The target is ribonuclease VapC from Actinomycetes.

Target sequence: MSRFLVDTSVWSLAYRRDTPPDVSQVAALRSALVGGEYVAITGMVLLELLRGFLPPRAQDRIMNDLAALELIEPTRDDYVEAARLANTCRQAGVQLGSVDALLAQLAISRHLEMLTTDRDFENAARVVPLQVWRLA

Starting minibinder sequence: DPLVAALRAGREPTPADWLAMRLALLTSLYGARIAEYPPDSREARAERRELRRIQRRMGARIRELERQ

Computed backbone of the complex, before any changes:
Amino acid sequence: MSRFLVDTSVWSLAYRRDTPPDVSQVAALRSALVGGEYVAITGMVLLELLRGFLPPRAQDRIMNDLAALELIEPTRDDYVEAARLANTCRQAGVQLGSVDALLAQLAISRHLEMLTTDRDFENAARVVPLQVWRLA
Amino acid sequence: DPLVAALRAGREPTPADWLAMRLALLTSLYGARIAEYPPDSREARAERRELRRIQRRMGARIRELERQ
């Protein structure tokens, strides 16, 4: 049974038609929601998503929609381990920003598979034990 | 908003409440995509058909959980 951590890239595409309709990550998100699979977000993902939808009505809709999902909050140790993760990736030539490193750390520590369109996470998965969902 | 209603009433959300909130999320996602198409387009009608199918399936599951 899959357990997903969904980043801002996938949520943004799910709310907007900015890409071709065959984006597999959005289809996987919809399937997971229908199937009752575990789907989580983070406070940083929520913040980034809300920043992208300026009208208050759109922000209210997103806030209400995402209340259906578990929000994962980092511990102090998660921040420390995220910094170590970012350094490990950098030494291998993979650049992750602080927010992405934290998200990756949360996915690893909570045993979640990331649902994302960002190639940086795919690159990080070759260096650290991050699992990134891909269409088979 | 079933989850918000449950919390405002001071009761714990049930499995049916959680599933109802997921259905509301799916309805919102489909609504956003439908709005990207011209009204009454083939694409908009197809998305509406898929949403109605989902609503029937999840609605039945919600009612089953409410009986438990």

All structures and outcomes described here are model predictions rather than laboratory measurements.

## Mutant 1: L26→F

The predicted effect of L26→F is to reduce target engagement relative to the starting design. In binder helix 2, L26 rests against target R30, L33 and V34. The mutant cannot be placed reliably on the target, which suggests that an aromatic ring fits this helical surface less well than leucine.

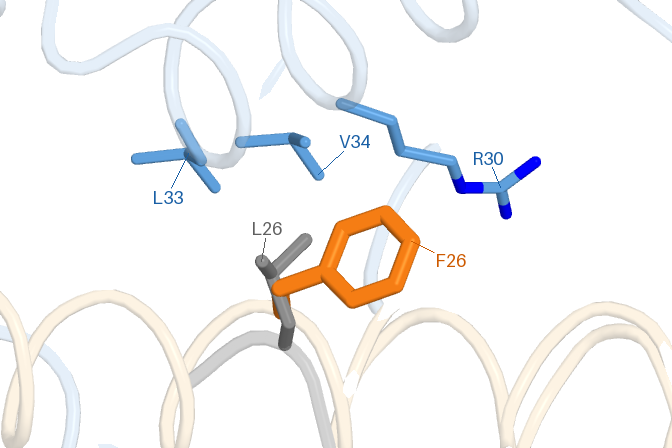
L26→F, with the old side chain in gray, the new one in orange and target R30, L33 and V34 in blue. These views use one predicted model apiece and draw its polar contacts as dashes; a bond that most other predictions lack is treated as absent in the text.

## Mutant 2: S28→P

Modelling of S28→P places it far below the running best. Binder S28 touches target R61 and hydrogen-bonds to target D65, whereas the mutant has no dependable bound arrangement. Proline lacks both the hydroxyl and a backbone NH, so it probably costs that bond and distorts helix 2 as well.

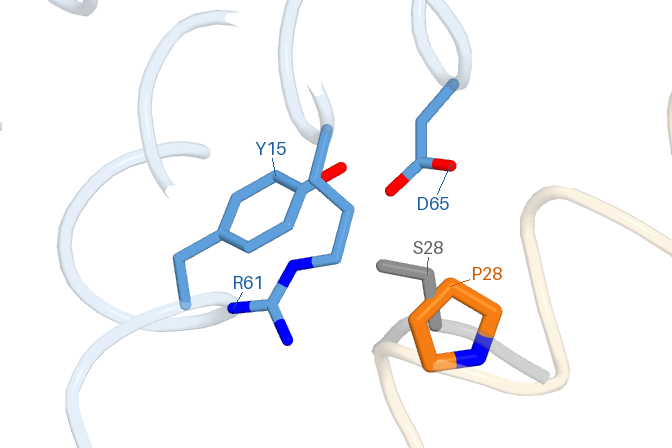
S28→P beside target Y15, R61 and D65.

## Mutant 3: L26→W

Introducing L26→W gives a steep decline in predicted binding. Leucine's fit against target R30, L33 and V34 gives way to an uncertain placement of the binder. Tryptophan is larger than phenylalanine and fares worse, consistent with limited room here.

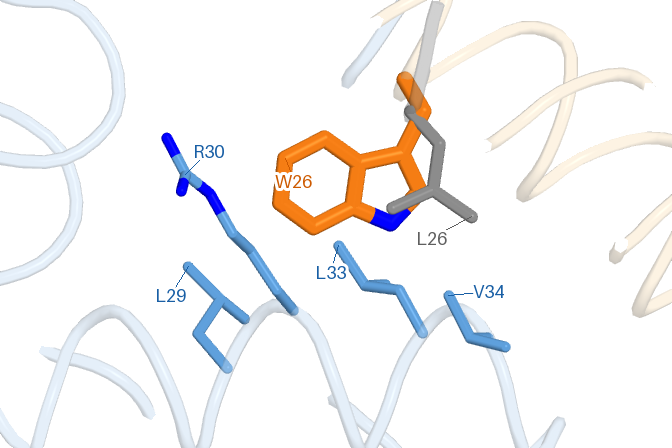
L26→W beside target L29, R30, L33 and V34.

## Mutant 4: E36→K

Predicted binding under E36→K is greatly improved. Near the end of binder helix 2, E36 only leans on target R17. Lysine instead hydrogen-bonds to target T19 and the backbone of target L13 and R16, and lies against target P21. Its ammonium group can donate to backbone carbonyls, which glutamate cannot do, and this likely underlies the gain.

Other contacts shift too. Binder R33 bonds to the backbone of target P21, binder A35 meets target R17, and binder Y37 moves from target R17 to P21. Binder R22 loses its bond to the backbone of target A32, and binder E47 its salt bridge with target R30. E36→K is carried forward.

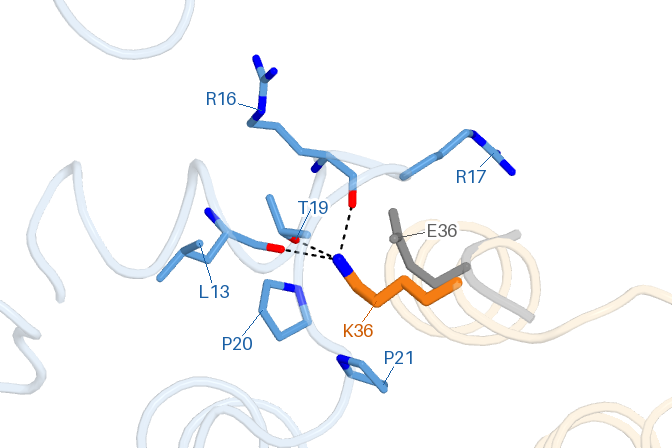
E36→K, with the old binder overlaid on the new pose, near target L13, R16, R17, T19, P20 and P21.

## Mutant 5: Y30→K

Consider Y30→K, which is predicted to worsen binding sharply. Y30 of binder helix 2 lies against target R30, and the lysine mutant yields no trustworthy complex. Losing the ring and placing a positive charge beside that arginine may both contribute.

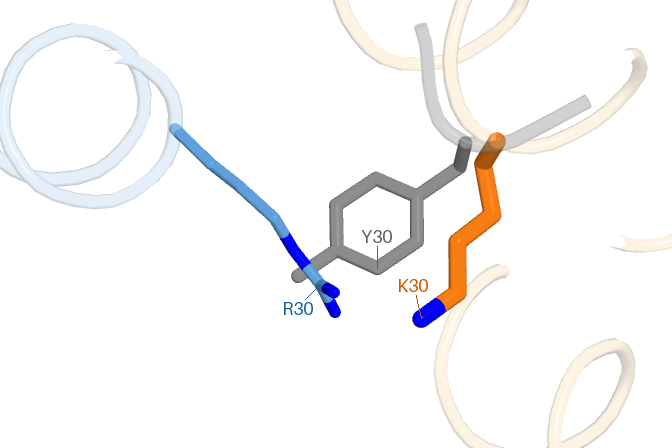
Y30→K beside target R30.

## Mutant 6: L29→I

The computed effect of L29→I is a large drop in target engagement. Binder L29, in helix 2, nestles against target A14 and Y15, but with isoleucine the binding mode is unresolved. The two residues are equal in size and both hydrophobic, so branching next to the backbone is the likely problem.

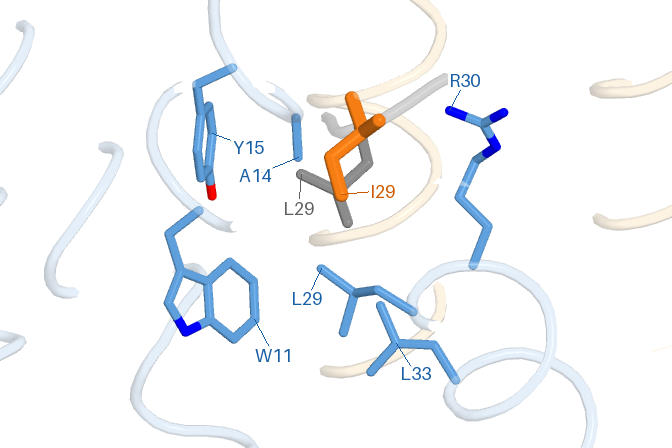
Binder L29→I among target W11, A14, Y15, L29, R30 and L33.

## Mutant 7: A35→G

Prediction puts A35→G level with the running best. Binder A35, late in helix 2, contacts target R17. Glycine only grazes that residue, and binder L29 loses contact with target A14. The methyl group appears to add little, and the running best keeps alanine.

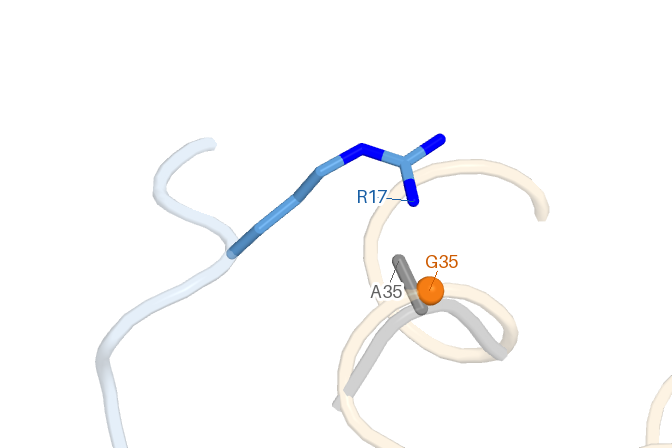
A35→G beside target R17.

## Mutant 8: R22→L

Introducing R22→L brings a severe decline in expected binding. From binder helix 2, R22 hydrogen-bonds to the backbone of target L33 and E37 and presses against target L33 and G36, where a helix turns into a loop. No convincing complex emerges with leucine, presumably because its side chain is shorter and cannot donate those bonds.

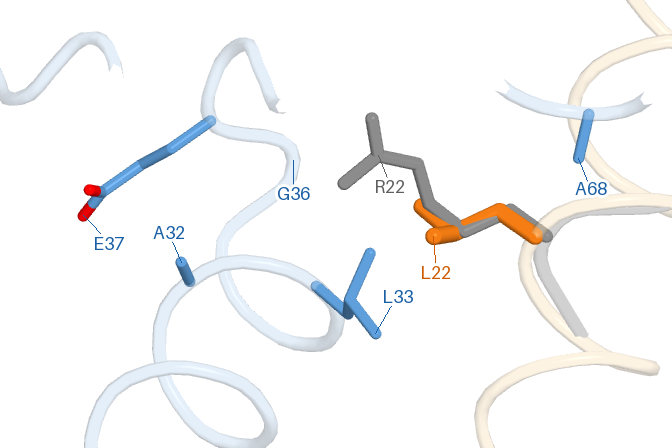
R22→L, overlaid on the earlier design's pose, near target A32, L33, G36, E37 and A68.

## Mutant 9: L29→V

Modelled binding under L29→V is badly impaired. Binder L29 reaches target A14 and Y15, while the valine mutant cannot be positioned with confidence. Valine, like isoleucine, is β-branched, which supports the inference that this site depends on leucine's shape or its greater preference for a helix.

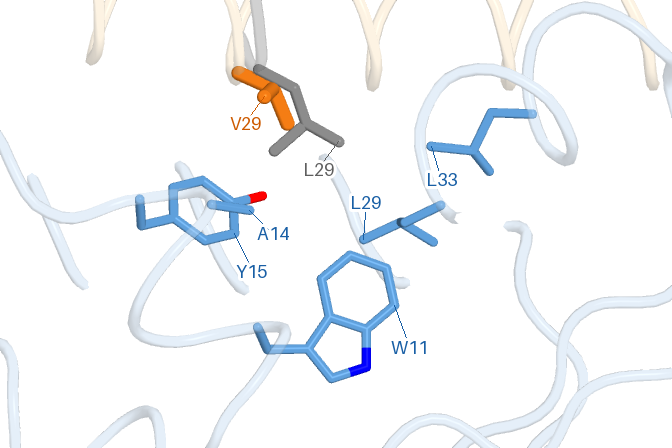
Binder L29→V among target W11, A14, Y15, L29 and L33.

## Mutant 10: R57→Y

Consider R57→Y, which greatly worsens computed binding. At this site in binder helix 3, arginine and tyrosine alike merely brush target V34. Elsewhere, binder R33 gains a salt bridge with target D22, and binder K36 loses its bond to the backbone of target R16. These modest changes do not readily explain so large a loss.

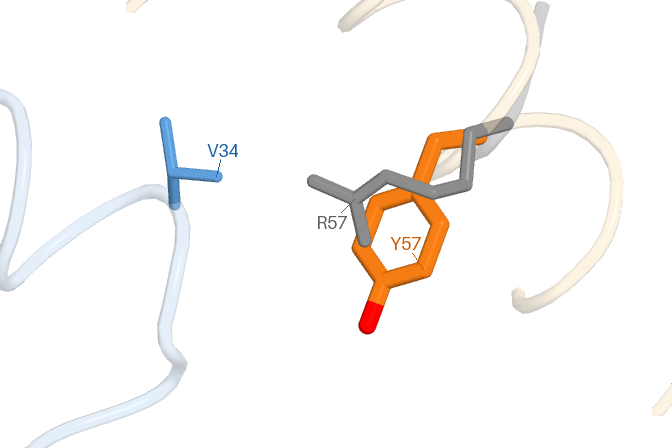
R57→Y beside target V34.

## Mutant 11: R33→L

The predicted effect of R33→L is improved target engagement relative to the running best. R33, in binder helix 2, bonds to the backbone of target P21 but also sits against target R30, bringing two positive charges together. Leucine gives up the hydrogen bond and makes nonpolar contact with both residues, so relief of charge repulsion is a plausible cause. Binder R57 also gains a bond to the backbone of target V34, while binder L29 parts from target A14. R33→L is carried forward alongside E36→K.

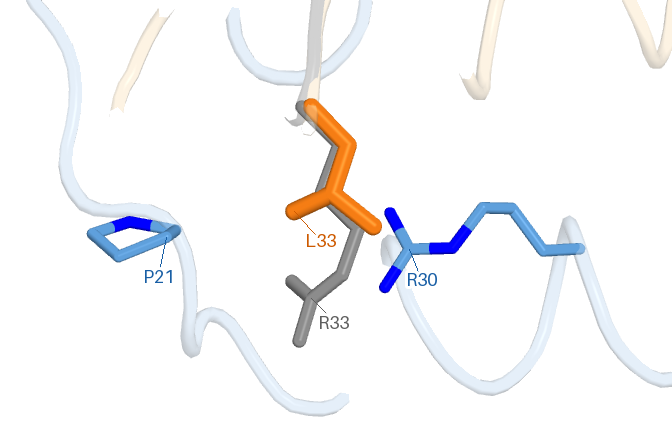
R33→L beside target P21 and R30.

## Mutant 12: Y37→F

Modelling ranks Y37→F about equal to the running best. In the binder loop after helix 2, either ring rests on target P21, so the hydroxyl seems dispensable. Binder R57 loses its bond to the backbone of target V34 at no evident cost. Tyrosine is retained.

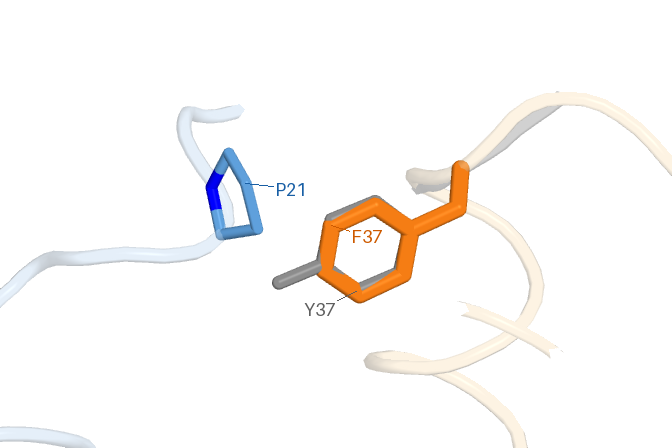
Y37→F beside target P21.

## Mutant 13: L33→E

Introducing L33→E in the binder gives no clear shift in predicted binding. Glutamate keeps leucine's contacts with target P21 and R30 and adds a bond to the backbone of target D22. Binder E47 regains its salt bridge with target R30, and binder L29 and K36 gain packing against target A14 and T19, respectively. However, binder K36 and R57 lose their respective backbone bonds to target R16 and V34.

With neutral and acidic residues performing alike, avoiding a positive charge here appears to be what matters. Leucine stays in the running best.

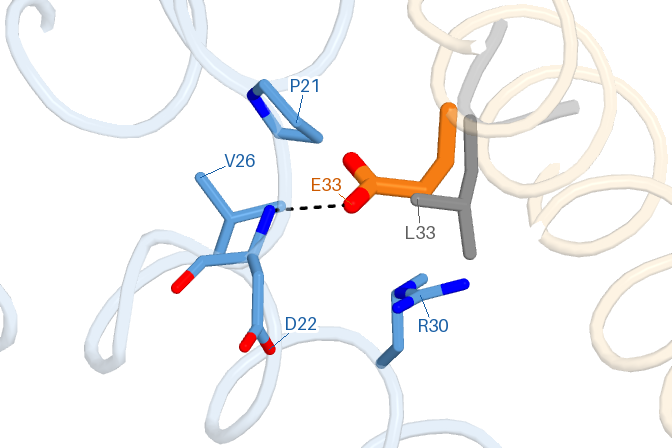
Binder L33→E near target P21, D22, V26 and R30.

## Mutant 14: K36→R

Expected binding under K36→R is impaired. Arginine keeps lysine's bonds to the backbone of target L13 and R16, adds one to that of target A14 and contacts target R17, while binder L29 again meets target A14. However, it touches target T19 without bonding to it, leaves target P21 and approaches the positive charge of target R30. Repulsion and the lost contacts may outweigh the additions.

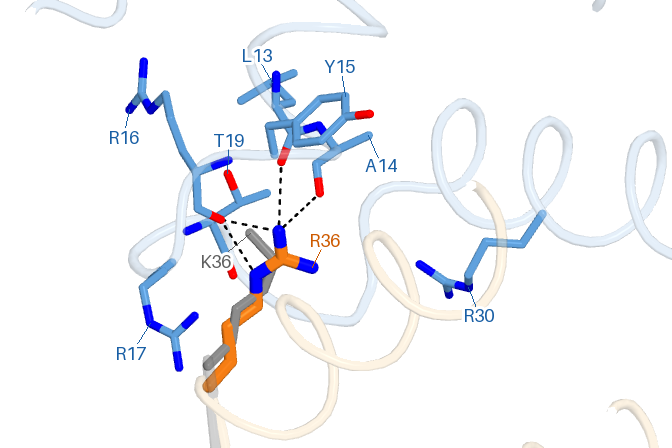
K36→R among target L13, A14, Y15, R16, R17, T19 and R30.

## Mutant 15: Y37→W

Consider Y37→W, which leaves modelled binding essentially unchanged. Tryptophan lies on target P21 just as tyrosine does, suggesting that this binder loop position accepts aromatic rings of various sizes. The mutation is not carried forward.

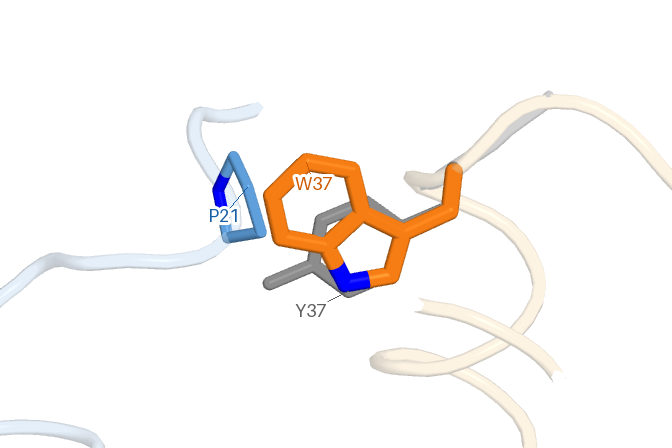
Y37→W beside target P21.

## Mutant 16: R22→V

The computed effect of R22→V is greatly reduced target engagement. Arginine's backbone bonds to target L33 and E37 and its contact with target G36 disappear, and valine makes no lasting contact of its own. Binder L29 also separates from target Y15, and binder R57 loses its bond to target V34. As with leucine, a short nonpolar side chain seems unable to replace this anchor.

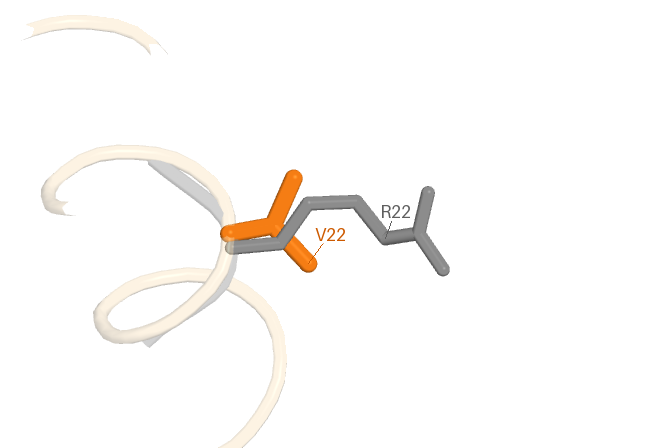
R22→V, with the old binder overlaid on the new pose and no target residue near enough to be drawn.

## Mutant 17: A35→Y

Prediction places A35→Y on a par with the running best. Tyrosine contacts target R17 as alanine does and finds no further partner. Together with the glycine result, this implies that size matters little here. Alanine is retained.

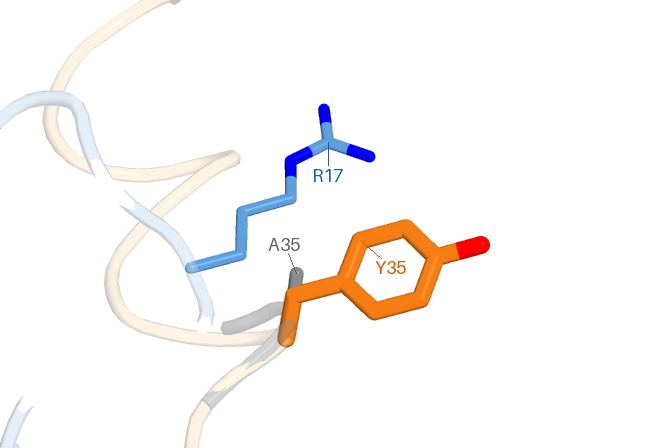
A35→Y beside target R17.

## Mutant 18: M21→G

Introducing M21→G gives an improvement in predicted binding. M21, in binder helix 2, covers target A67 and A68, whereas glycine only skims target D65 and A68. L3 of binder helix 1 now takes over the contacts with both alanines. Removing methionine may make room for this leucine to settle on the small hydrophobic patch, outweighing glycine's usual cost in a helix. M21→G is carried forward.

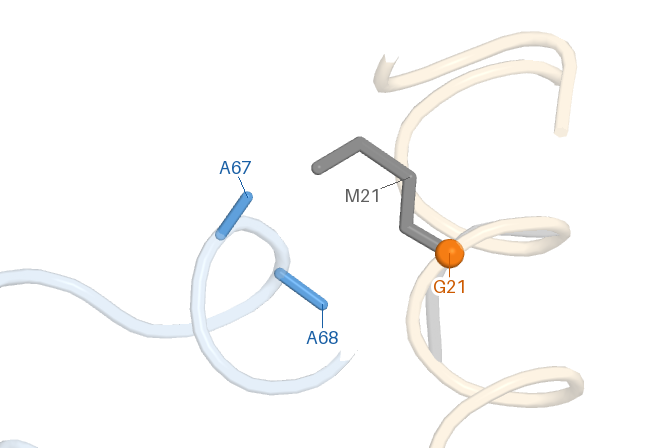
M21→G beside target A67 and A68.

## Final design and target preferences

The overall best design combines M21→G, R33→L and E36→K. Its interface is modelled with confidence, and it is predicted to bind far better than the starting design.

Final sequence: DPLVAALRAGREPTPADWLAGRLALLTSLYGALIAKYPPDSREARAERRELRRIQRRMGARIRELERQ

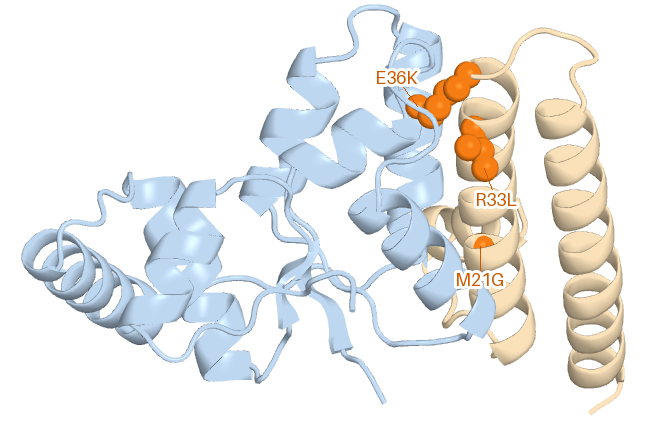
The final complex, with the target in pale blue, the binder in pale orange and the side chains that differ from the start as orange spheres.

The predictions favor an interface carried by binder helix 2, with a leucine-rich center. Binder L25 contacts target W11, L33, D65 and L69, although it is never varied. Binder L26 meets target L33 and V34, and binder L29 meets target A14, Y15, L29 and R30. Aromatic residues are disfavored at binder position 26, and β-branched ones at 29.

Around this center, the predictions favor hydrogen-bond donors of suitable reach: binder R22 for the backbone of target L33 and E37, binder S28 for target D65, and binder K36 for target T19 and the backbone of target L13 and R16. They disfavor leucine or valine at 22, proline at 28, and glutamate or arginine at 36.

Near target R30, positive charge is consistently associated with poorer predicted binding. Tyrosine is preferred to lysine at binder position 30, and leucine or glutamate suits 33. At the edge, binder position 35 tolerates small and large residues, and 37 accepts each aromatic tried against target P21. Binder position 57 favors arginine over tyrosine for reasons that remain unclear. Finally, the predictions favor glycine over methionine at binder position 21, with binder L3 covering target A67 and A68.